The target was a lysozyme inhibitor LprI-like N-terminal domain-containing protein from Sphingomonas.

Target sequence: MSIIIATLLLTAADPCSGSTTRDVEQCLAVNLARADAVLNRYYTAAVARLTRDQELTALAKLRTSEREWIAYRDTECDAVYENWKGGTIRGAVSLSCRTALTKARTMAIWQNWLTYADTTPPILPKPQGER

Starting nanobody (VHH) binder, numbered sequentially along the chain: QVKLEESGGGLVQAGGSLRLSCAASGSISDIDVMGWFRQAPGKEREFVADIIILYSNTYYADSVKGRFTIYRDNYKNTVYLQMNSLKPEDTAVYYCNAVDEVRDLNYWGQGTQVTVSS

In silico complex, binder last:
């Protein structure tokens, strides 16, 4: 995952710079956890906005959508994992799948819930999307 | 703004233990990752360990795996580095780091000296 290095992410060492498949997979697992944490911040902000605005029906549907999205991500990336089961990189491919879907979900939440139709600044910055 | 204050460094004999602390204050709800880096004289700063605040996932540099443990105290907004079985090559200034992934901000402490004598 050289993209974190290219963004000059703010740690002095890139965990994904290891030379073995195991080192790469450990780095990718950490990247997924970081992407999940960011998604949670955007999701929590969306929940807070809908709560503040008393949009309770939309809020209930957002909560259900997020639970279903989590199941979708897991199933989709499990299918990707099985497609690669004969390869030594199957773990890395599955983790990258999960990370990509998580970043895409963060962007979708931002676009739908954390922006305004006018020039009002978004509630949170536009996410750094790889895709 | 986030401020980081390290403590717990010092002089210890090889095989000994130290515990570093990093207390965070300010806009700490925006911090996704906290961790430790170290810099020995004449060397580049290198990663030691980090922890994902929300999920408590931890990751360690190979050189410290099995000897160092990172953990946090939610009530004090403090992250600790338990350093066991210390070696002279662990001698360095240890820096606490905190990351706001949403805003691409890094915060650094002033550093605390760890010296391991043989």
């Amino acid at each position: 995952m050289s993209i974190i290095i290219a963004t000059l992410l703010l740690t002095a060492a890139d965990p994904c710079s290891g030379s073995t498949t195991r080192d790469v997979e450990q780095c990718l697992a950490v990247n997924l956890a970081r992407a999940d944490a960011v998604l949670n911040r955007y999701y929590t902000a969306a929940v807070a906005r809908l709560t503040r605005d008393q949009e309770l029906t939309a809020l209930a549907k957002l909560r259900t959508s997020e639970r279903e999205w989590i199941a979708y991500r897991d199933t989709e990336c499990d299918a990707v994992y099985e497609n690669w089961k004969g390869g030594t990189i199957r773990g890395a491919v599955s983790l990258s799948c999960r990370t990509a879907l998580t970043k895409a979900r963060t962007m979708a939440i931002w676009q739908n819930w954390l922006t305004y139709a006018d020039t009002t600044p978004p509630i949170l910055p536009k996410p750094q999307g790889e895709r | 703004q986030v401020k980081l204050e390290e403590s717990g460094g010092g002089l210890v004999q090889a095989g000994g233990s130290l515990r570093l602390s990093c207390a965070a204050s300010g806009s700490i709800s925006d911090i996704d990752v906290m961790g430790w880096f170290r810099q020995a004289p004449g060397k580049e700063r290198e990663f030691v360990a980090d922890i994902i605040i929300l999920y408590s996932n931890t990751y360690y540099a190979d050189s410290v795996k099995g000897r160092f443990t990172i953990y946090r105290d939610n009530y004090k907004n403090t992250v600790y580095l338990q350093m066991n079985s210390l070696k002279p090559e662990d001698t360095a200034v240890y820096y606490c780091n905190a990351v706001d992934e949403v805003r691409d901000l890094n915060y650094w402490g002033q550093g605390t000296q760890v010296t391991v004598s043989s």

All structures and binding outcomes described here were computed, not measured.

The Asp30→Arg variant looked like a worse binder than the starting design in the prediction. Asp30, in the binder's CDR1, had formed a salt bridge and a backbone hydrogen bond with target Arg41. With arginine there, the model could not place the binder reliably. The replacement turned a negative charge into a positive one beside a positive target side chain, so attraction probably gave way to repulsion. The starting design remained the incumbent, the best design so far.

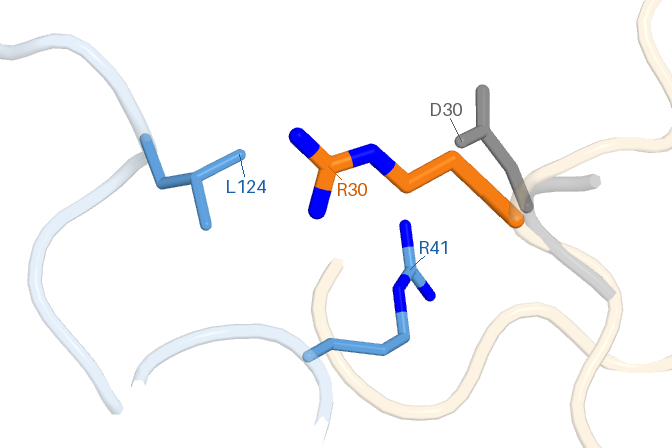
Asp30→Arg is overlaid on the earlier pose near target Arg41 and Leu124, with the old side chain gray, the new one orange and target residues blue. Only one of the repeated predictions is pictured each time, with dashes for its possible hydrogen bonds; a bond that most other predictions lack is treated as absent in the text.

The Tyr59→Trp/Asn106→Ile variant's predicted grip on the target was about as tight as before. In CDR2, Tyr59 had rested against target Gln26 and Val30, and the larger tryptophan kept these contacts while reaching target Pro15 and Cys27. In CDR3, Asn106 had no consistent partner, whereas isoleucine lay against target Leu9. The added nonpolar contact brought no evident net benefit, though the separate effects of the two replacements were unknown. Neither was kept.

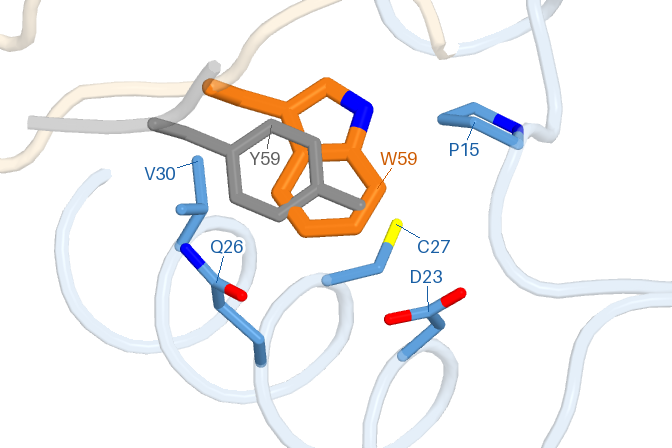
Tyr59→Trp is shown with target Pro15, Asp23, Gln26, Cys27 and Val30.

For the Val33→Arg variant, predicted affinity fell relative to the incumbent. Val33 in CDR1 had sat against target Arg34, and the variant had no dependable binding pose. A compact hydrophobic residue can rest along an arginine side chain without opposing its charge. A second arginine probably brought both excess length and repulsion, and the binder kept its valine.

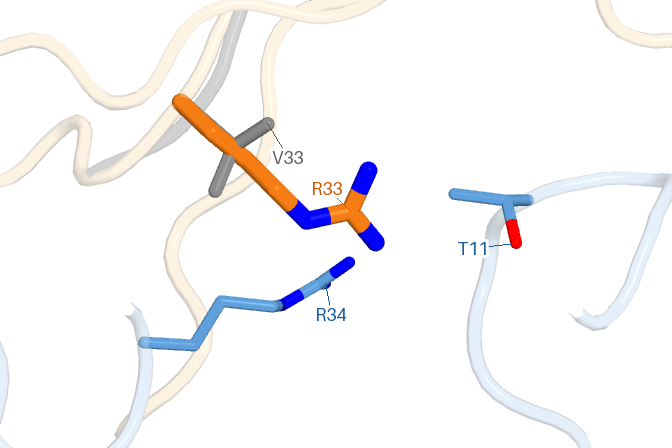
Val33→Arg is overlaid on the earlier pose near target Thr11 and Arg34.

The modelled interface after Glu101→Asp was plausibly less stable. Glu101 in CDR3 had made a salt bridge with target Arg34 while lying against target Val38. With aspartate, the position of the binder became uncertain. Aspartate carries the same charge but is one methylene shorter, which suggested that this site needed glutamate's reach as well as its charge. Glu101 was retained.

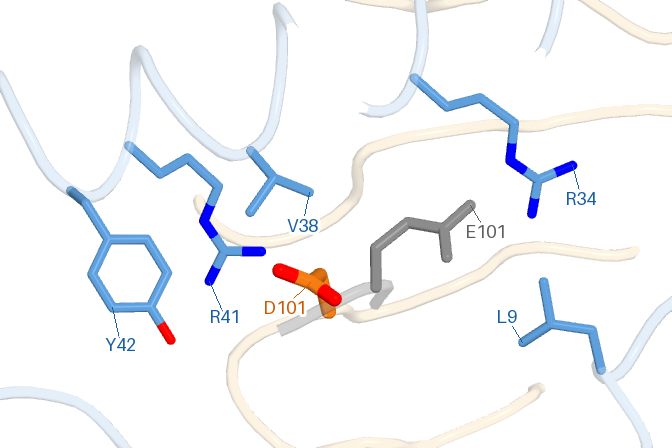
Glu101→Asp is overlaid on the earlier pose among target Leu9, Arg34, Val38, Arg41 and Tyr42.

Introducing Tyr59→Gln into the binder increased its predicted affinity for the target. The tyrosine in CDR2 had touched target Gln26 and Val30, while the slimmer, polar glutamine kept only the contact with Val30. The contacts did not explain the gain, although it suggested that an aromatic ring was not essential here. This variant became the incumbent.

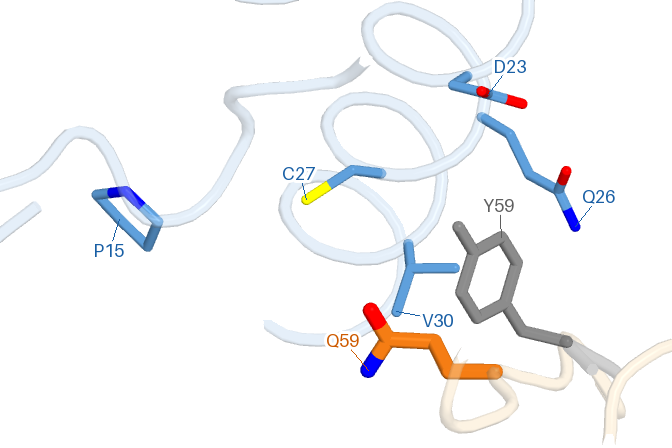
Tyr59→Gln is shown with target Pro15, Asp23, Gln26, Cys27 and Val30.

The next change was Asp50→Leu, and the predicted outcome for binding was an improvement. In the incumbent, Asp50 of CDR2 had formed a salt bridge with target Arg34. Leucine gave that up and only grazed target Val30 and Arg34, while binder Asp62, in the framework, came close to the similarly charged target Asp23. Neither change was obviously helpful. One possible reading was that the aspartate cost more to strip of water than its salt bridge repaid, making a neutral side chain preferable near the nonpolar Val30. Leu50 was carried forward alongside Gln59.

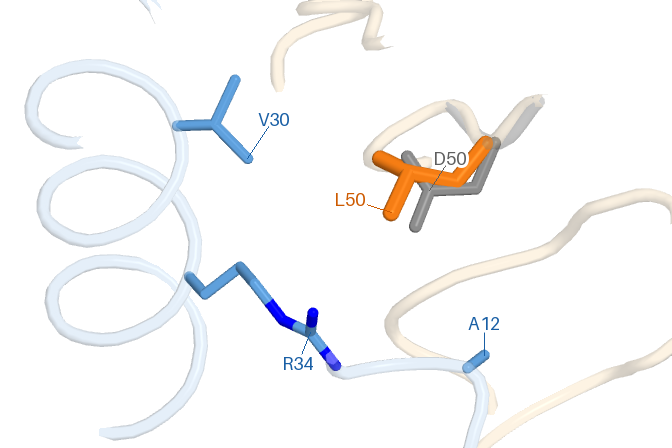
Asp50→Leu is shown near target Ala12, Val30 and Arg34, with the old binder overlaid on the new pose.

In the model, the Leu50→Lys variant looked like a far worse binder than the incumbent. Leucine's light contact with target Val30 and Arg34 gave way to a complex with no well-defined arrangement. Position 50 had accommodated both an acidic and a neutral residue, so the likely difficulty was lysine's positive charge next to target Arg34. Leu50 stayed.

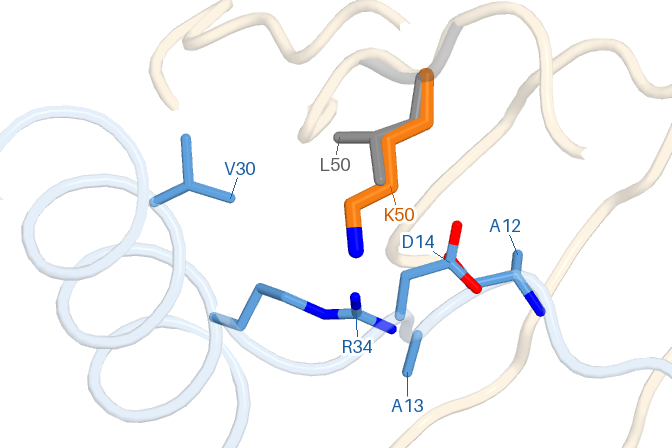
Leu50→Lys is overlaid on the earlier pose near target Ala12, Ala13, Asp14, Val30 and Arg34.

The Asp100→Trp/Val102→His variant's computed grip on the target was much looser than before. Both positions lay in CDR3, where Asp100 had formed a salt bridge with target Arg41 and Val102 had nestled against target Arg41, Tyr42 and Pro125. No reliable pose emerged for the variant. It lost a negative charge and put a larger, more polar ring in place of a small hydrophobic side chain. Either could have done harm, and the pair was discarded.

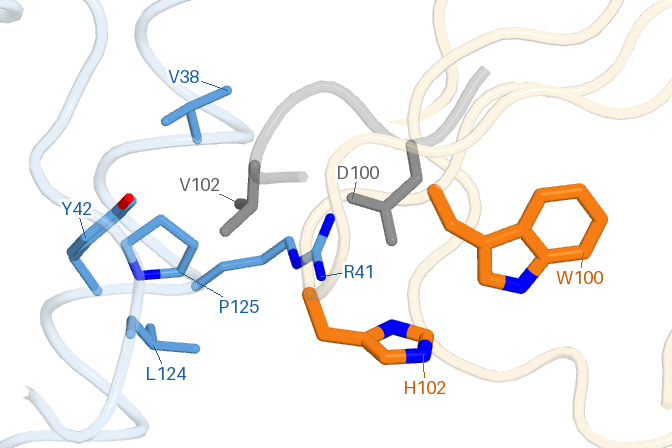
Asp100→Trp/Val102→His is overlaid on the earlier pose near target Val38, Arg41, Tyr42, Leu124 and Pro125.

For the Val33→Gln/Val99→Leu variant, predicted affinity fell sharply. Both binder valines had been next to target Arg34, with Val33 of CDR1 resting against it and Val99 of CDR3 just brushing it. The model could not settle on a placement for the variant. Longer side chains may have crowded that arginine, and glutamine also made a nonpolar contact more polar, but the loss could not be assigned to either replacement. Both valines were kept.

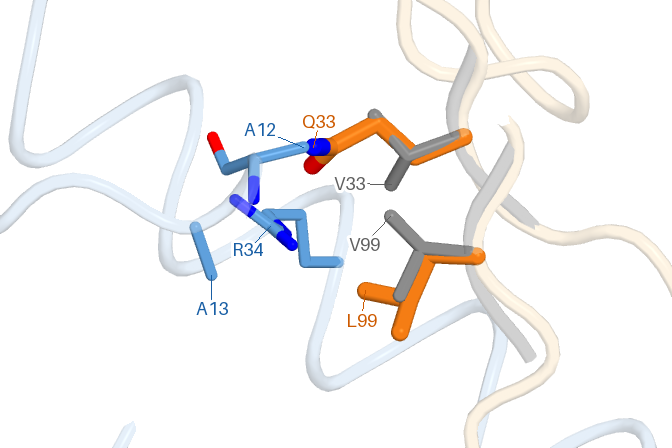
Val33→Gln/Val99→Leu is overlaid on the earlier pose near target Ala12, Ala13 and Arg34.

The modelled interface after Asp100→Tyr was plausibly much less stable. The replacement removed the carboxylate that had paired this CDR3 position with target Arg41, and it left no trustworthy pose. Aromatic rings can stack against arginine, but tyrosine apparently could not stand in for a short, charged partner here. The result also suggested that losing Asp100 could have been enough to account for the earlier Asp100→Trp/Val102→His outcome, leaving the effect of His102 unknown. The incumbent was unchanged.

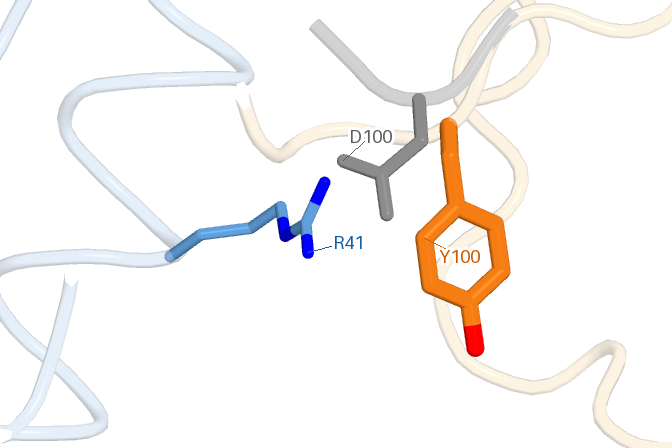
Asp100→Tyr is overlaid on the earlier pose beside target Arg41.

Introducing Leu54→Phe into the binder decreased its predicted affinity. Leu54 in CDR2 had fitted against target Ala37, whereas phenylalanine lost that contact and only skimmed target Asn40. Both side chains are hydrophobic, so shape was the likelier cause. The branched leucine seemed to suit the helix surface at this small alanine better than a rigid, flat ring did, and it was retained.

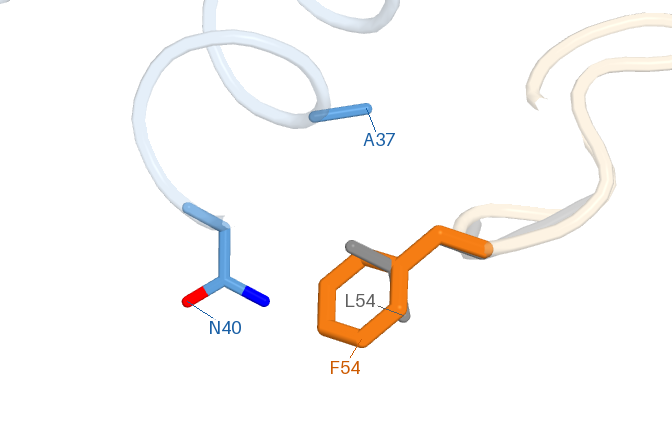
Leu54→Phe is shown with target Ala37 and Asn40.

The binder was then given Asp32→Glu, and the predicted outcome was a large decline. Asp32 in CDR1 had made a salt bridge with target Arg41, and with glutamate the binding arrangement could no longer be determined with confidence. The charge was conserved, so the extra methylene probably misplaced the carboxylate or crowded the site, where binder Asp30 and Asp100 also met Arg41. As at binder position 101, the two acidic residues did not appear interchangeable. Asp32 stayed.

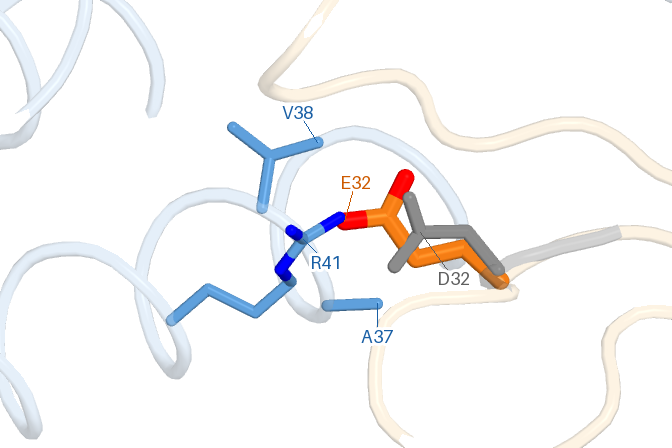
Asp32→Glu is overlaid on the earlier pose near target Ala37, Val38 and Arg41.

The Val33→Ile variant looked like neither a better nor a worse binder than the incumbent in the prediction. Isoleucine lay against target Arg34 as valine had. The binder moved somewhat, and its Asp62 was no longer near target Asp23, though this brought no clear gain. Together with the arginine and glutamine variants, this was consistent with position 33 preferring a compact, branched hydrophobic residue, with room for an extra carbon. The incumbent kept Val33.

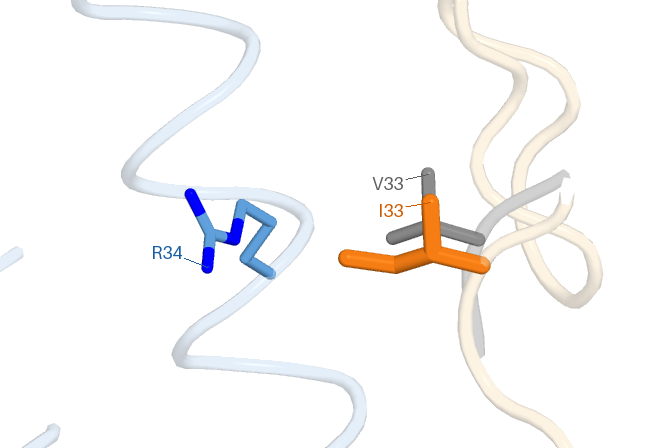
Val33→Ile is shown beside target Arg34.

The Tyr55→Arg/Gln59→Tyr variant's predicted grip on the target was tighter than before. Tyr55 in CDR2 had lain against target Ala33, Asp36 and Ala37 and hydrogen-bonded to Asp36. Arginine exchanged these contacts for a salt bridge with that aspartate. At position 59, glutamine had made only glancing contact with target Cys27 and Val30, while the restored tyrosine settled against target Ala29, Val30 and Ala33.

The pose shifted as well. Binder Glu101 gained close contact along target Arg34, binder Ile52 lost its contacts with target Val30 and Arg34, and binder Lys65 lost a salt bridge with target Asp23. Arg55 was a chemically sensible match for an acidic site, and Tyr59 now covered a different patch than it had at the start, which might explain why it fitted here although glutamine had earlier been preferred. Neither replacement could be credited alone. Both joined Leu50 in the new incumbent.

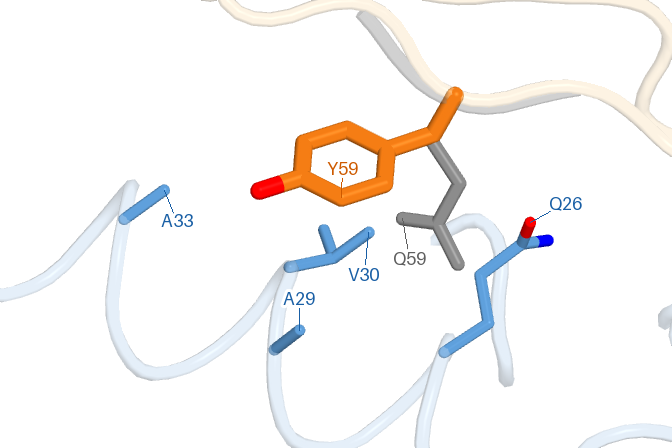
Gln59→Tyr is shown with target Gln26, Ala29, Val30 and Ala33, with the old binder overlaid on the new pose.

For the Glu101→Met variant, computed affinity dropped steeply. Glu101 in CDR3 had been lying against target Arg34 and Val38 and forming a salt bridge with the arginine. With methionine, the model found no convincing way to seat the binder. Aspartate had offered the charge without the length, and methionine offered similar length without the charge, so the position appeared to need both. The replacement was dropped.

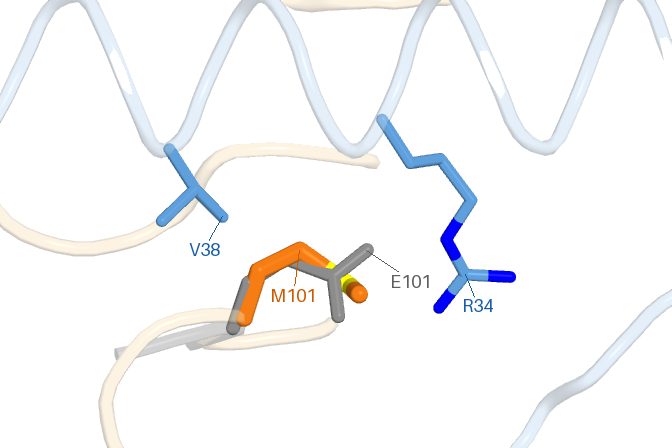
Glu101→Met is overlaid on the earlier pose near target Arg34 and Val38.

The modelled interface after Val99→Trp was plausibly far less stable. Val99 in CDR3 had only lightly touched target Arg34. Tryptophan pressed against target Arg34 and Val38, but the binder adopted a different pose. The large ring probably did not fit the previous arrangement, and its new contacts did not make up for the disturbance. Crowding would also have been consistent with the earlier variant containing Leu99. The valine was kept.

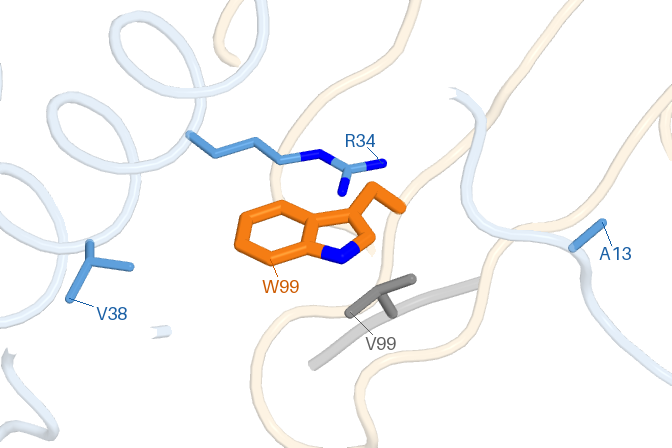
Val99→Trp is shown with target Ala13, Arg34 and Val38.

Introducing Ile52→Gly into the binder greatly decreased its predicted affinity. Ile52 in CDR2 had rested on target Ala33, and glycine, with no side chain, made no lasting contact. The pose moved, separating binder Leu54 from target Ala37 and binder Tyr59 from target Ala29 and Val30, while binder Phe47 came against target Val30. Ile52 therefore seemed to support the neighbouring CDR2 contacts as well as making its own, and glycine's flexibility may have added to the loss. The variant was set aside.

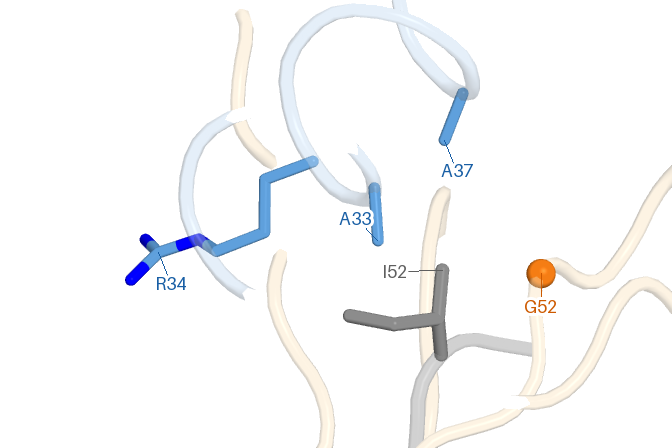
Ile52→Gly is shown with target Ala33, Arg34 and Ala37.

The best design overall was the incumbent established by Tyr55→Arg/Gln59→Tyr. Because position 59 had returned to tyrosine, it differed from the start only by Asp50→Leu/Tyr55→Arg. It was predicted to bind far better than the starting design, with moderate confidence in the modelled interface.

Its sequence was: QVKLEESGGGLVQAGGSLRLSCAASGSISDIDVMGWFRQAPGKEREFVALIIILRSNTYYADSVKGRFTIYRDNYKNTVYLQMNSLKPEDTAVYYCNAVDEVRDLNYWGQGTQVTVSS

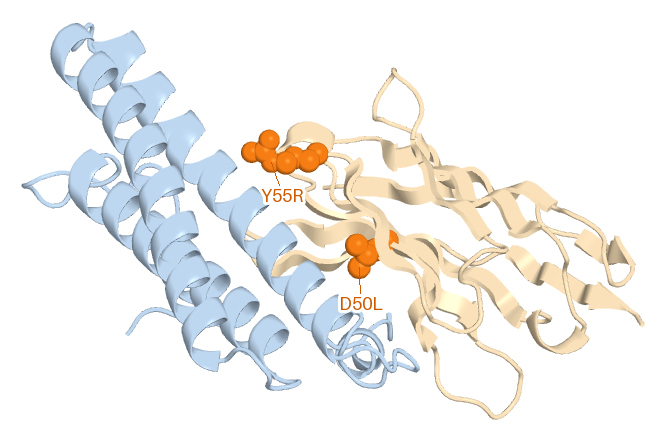
The whole final complex is shown with the target pale blue, the binder pale orange and the side chains that differ from the start as orange spheres.

Overall, the predictions favored a binder that met the arginines on the target's helical face with acidic side chains of particular lengths. Target Arg41 was best served by binder Asp30, Asp32 and Asp100, and target Arg34 by binder Glu101. Compact hydrophobic residues accompanied these salt bridges: valine or isoleucine at binder position 33 and valine at 99, both beside target Arg34, and Val102 against target Arg41, Tyr42 and Pro125, although Val102 was never varied alone.

In CDR2, the predictions favored leucine at position 50, isoleucine at 52 against target Ala33, and leucine at 54 against target Ala37 and Asn40. Binder Arg55 opposite target Asp36 was favored in combination with binder Tyr59 over target Ala29, Val30 and Ala33, while the preference at 59 appeared to depend on context. The changes to avoid, by these predictions, were positive charges at binder positions 30, 33 and 50, swaps between aspartate and glutamate at 32 and 101, loss of the charge at 101, bulky rings at 54, 99 and 100, and removal of the side chain at 52.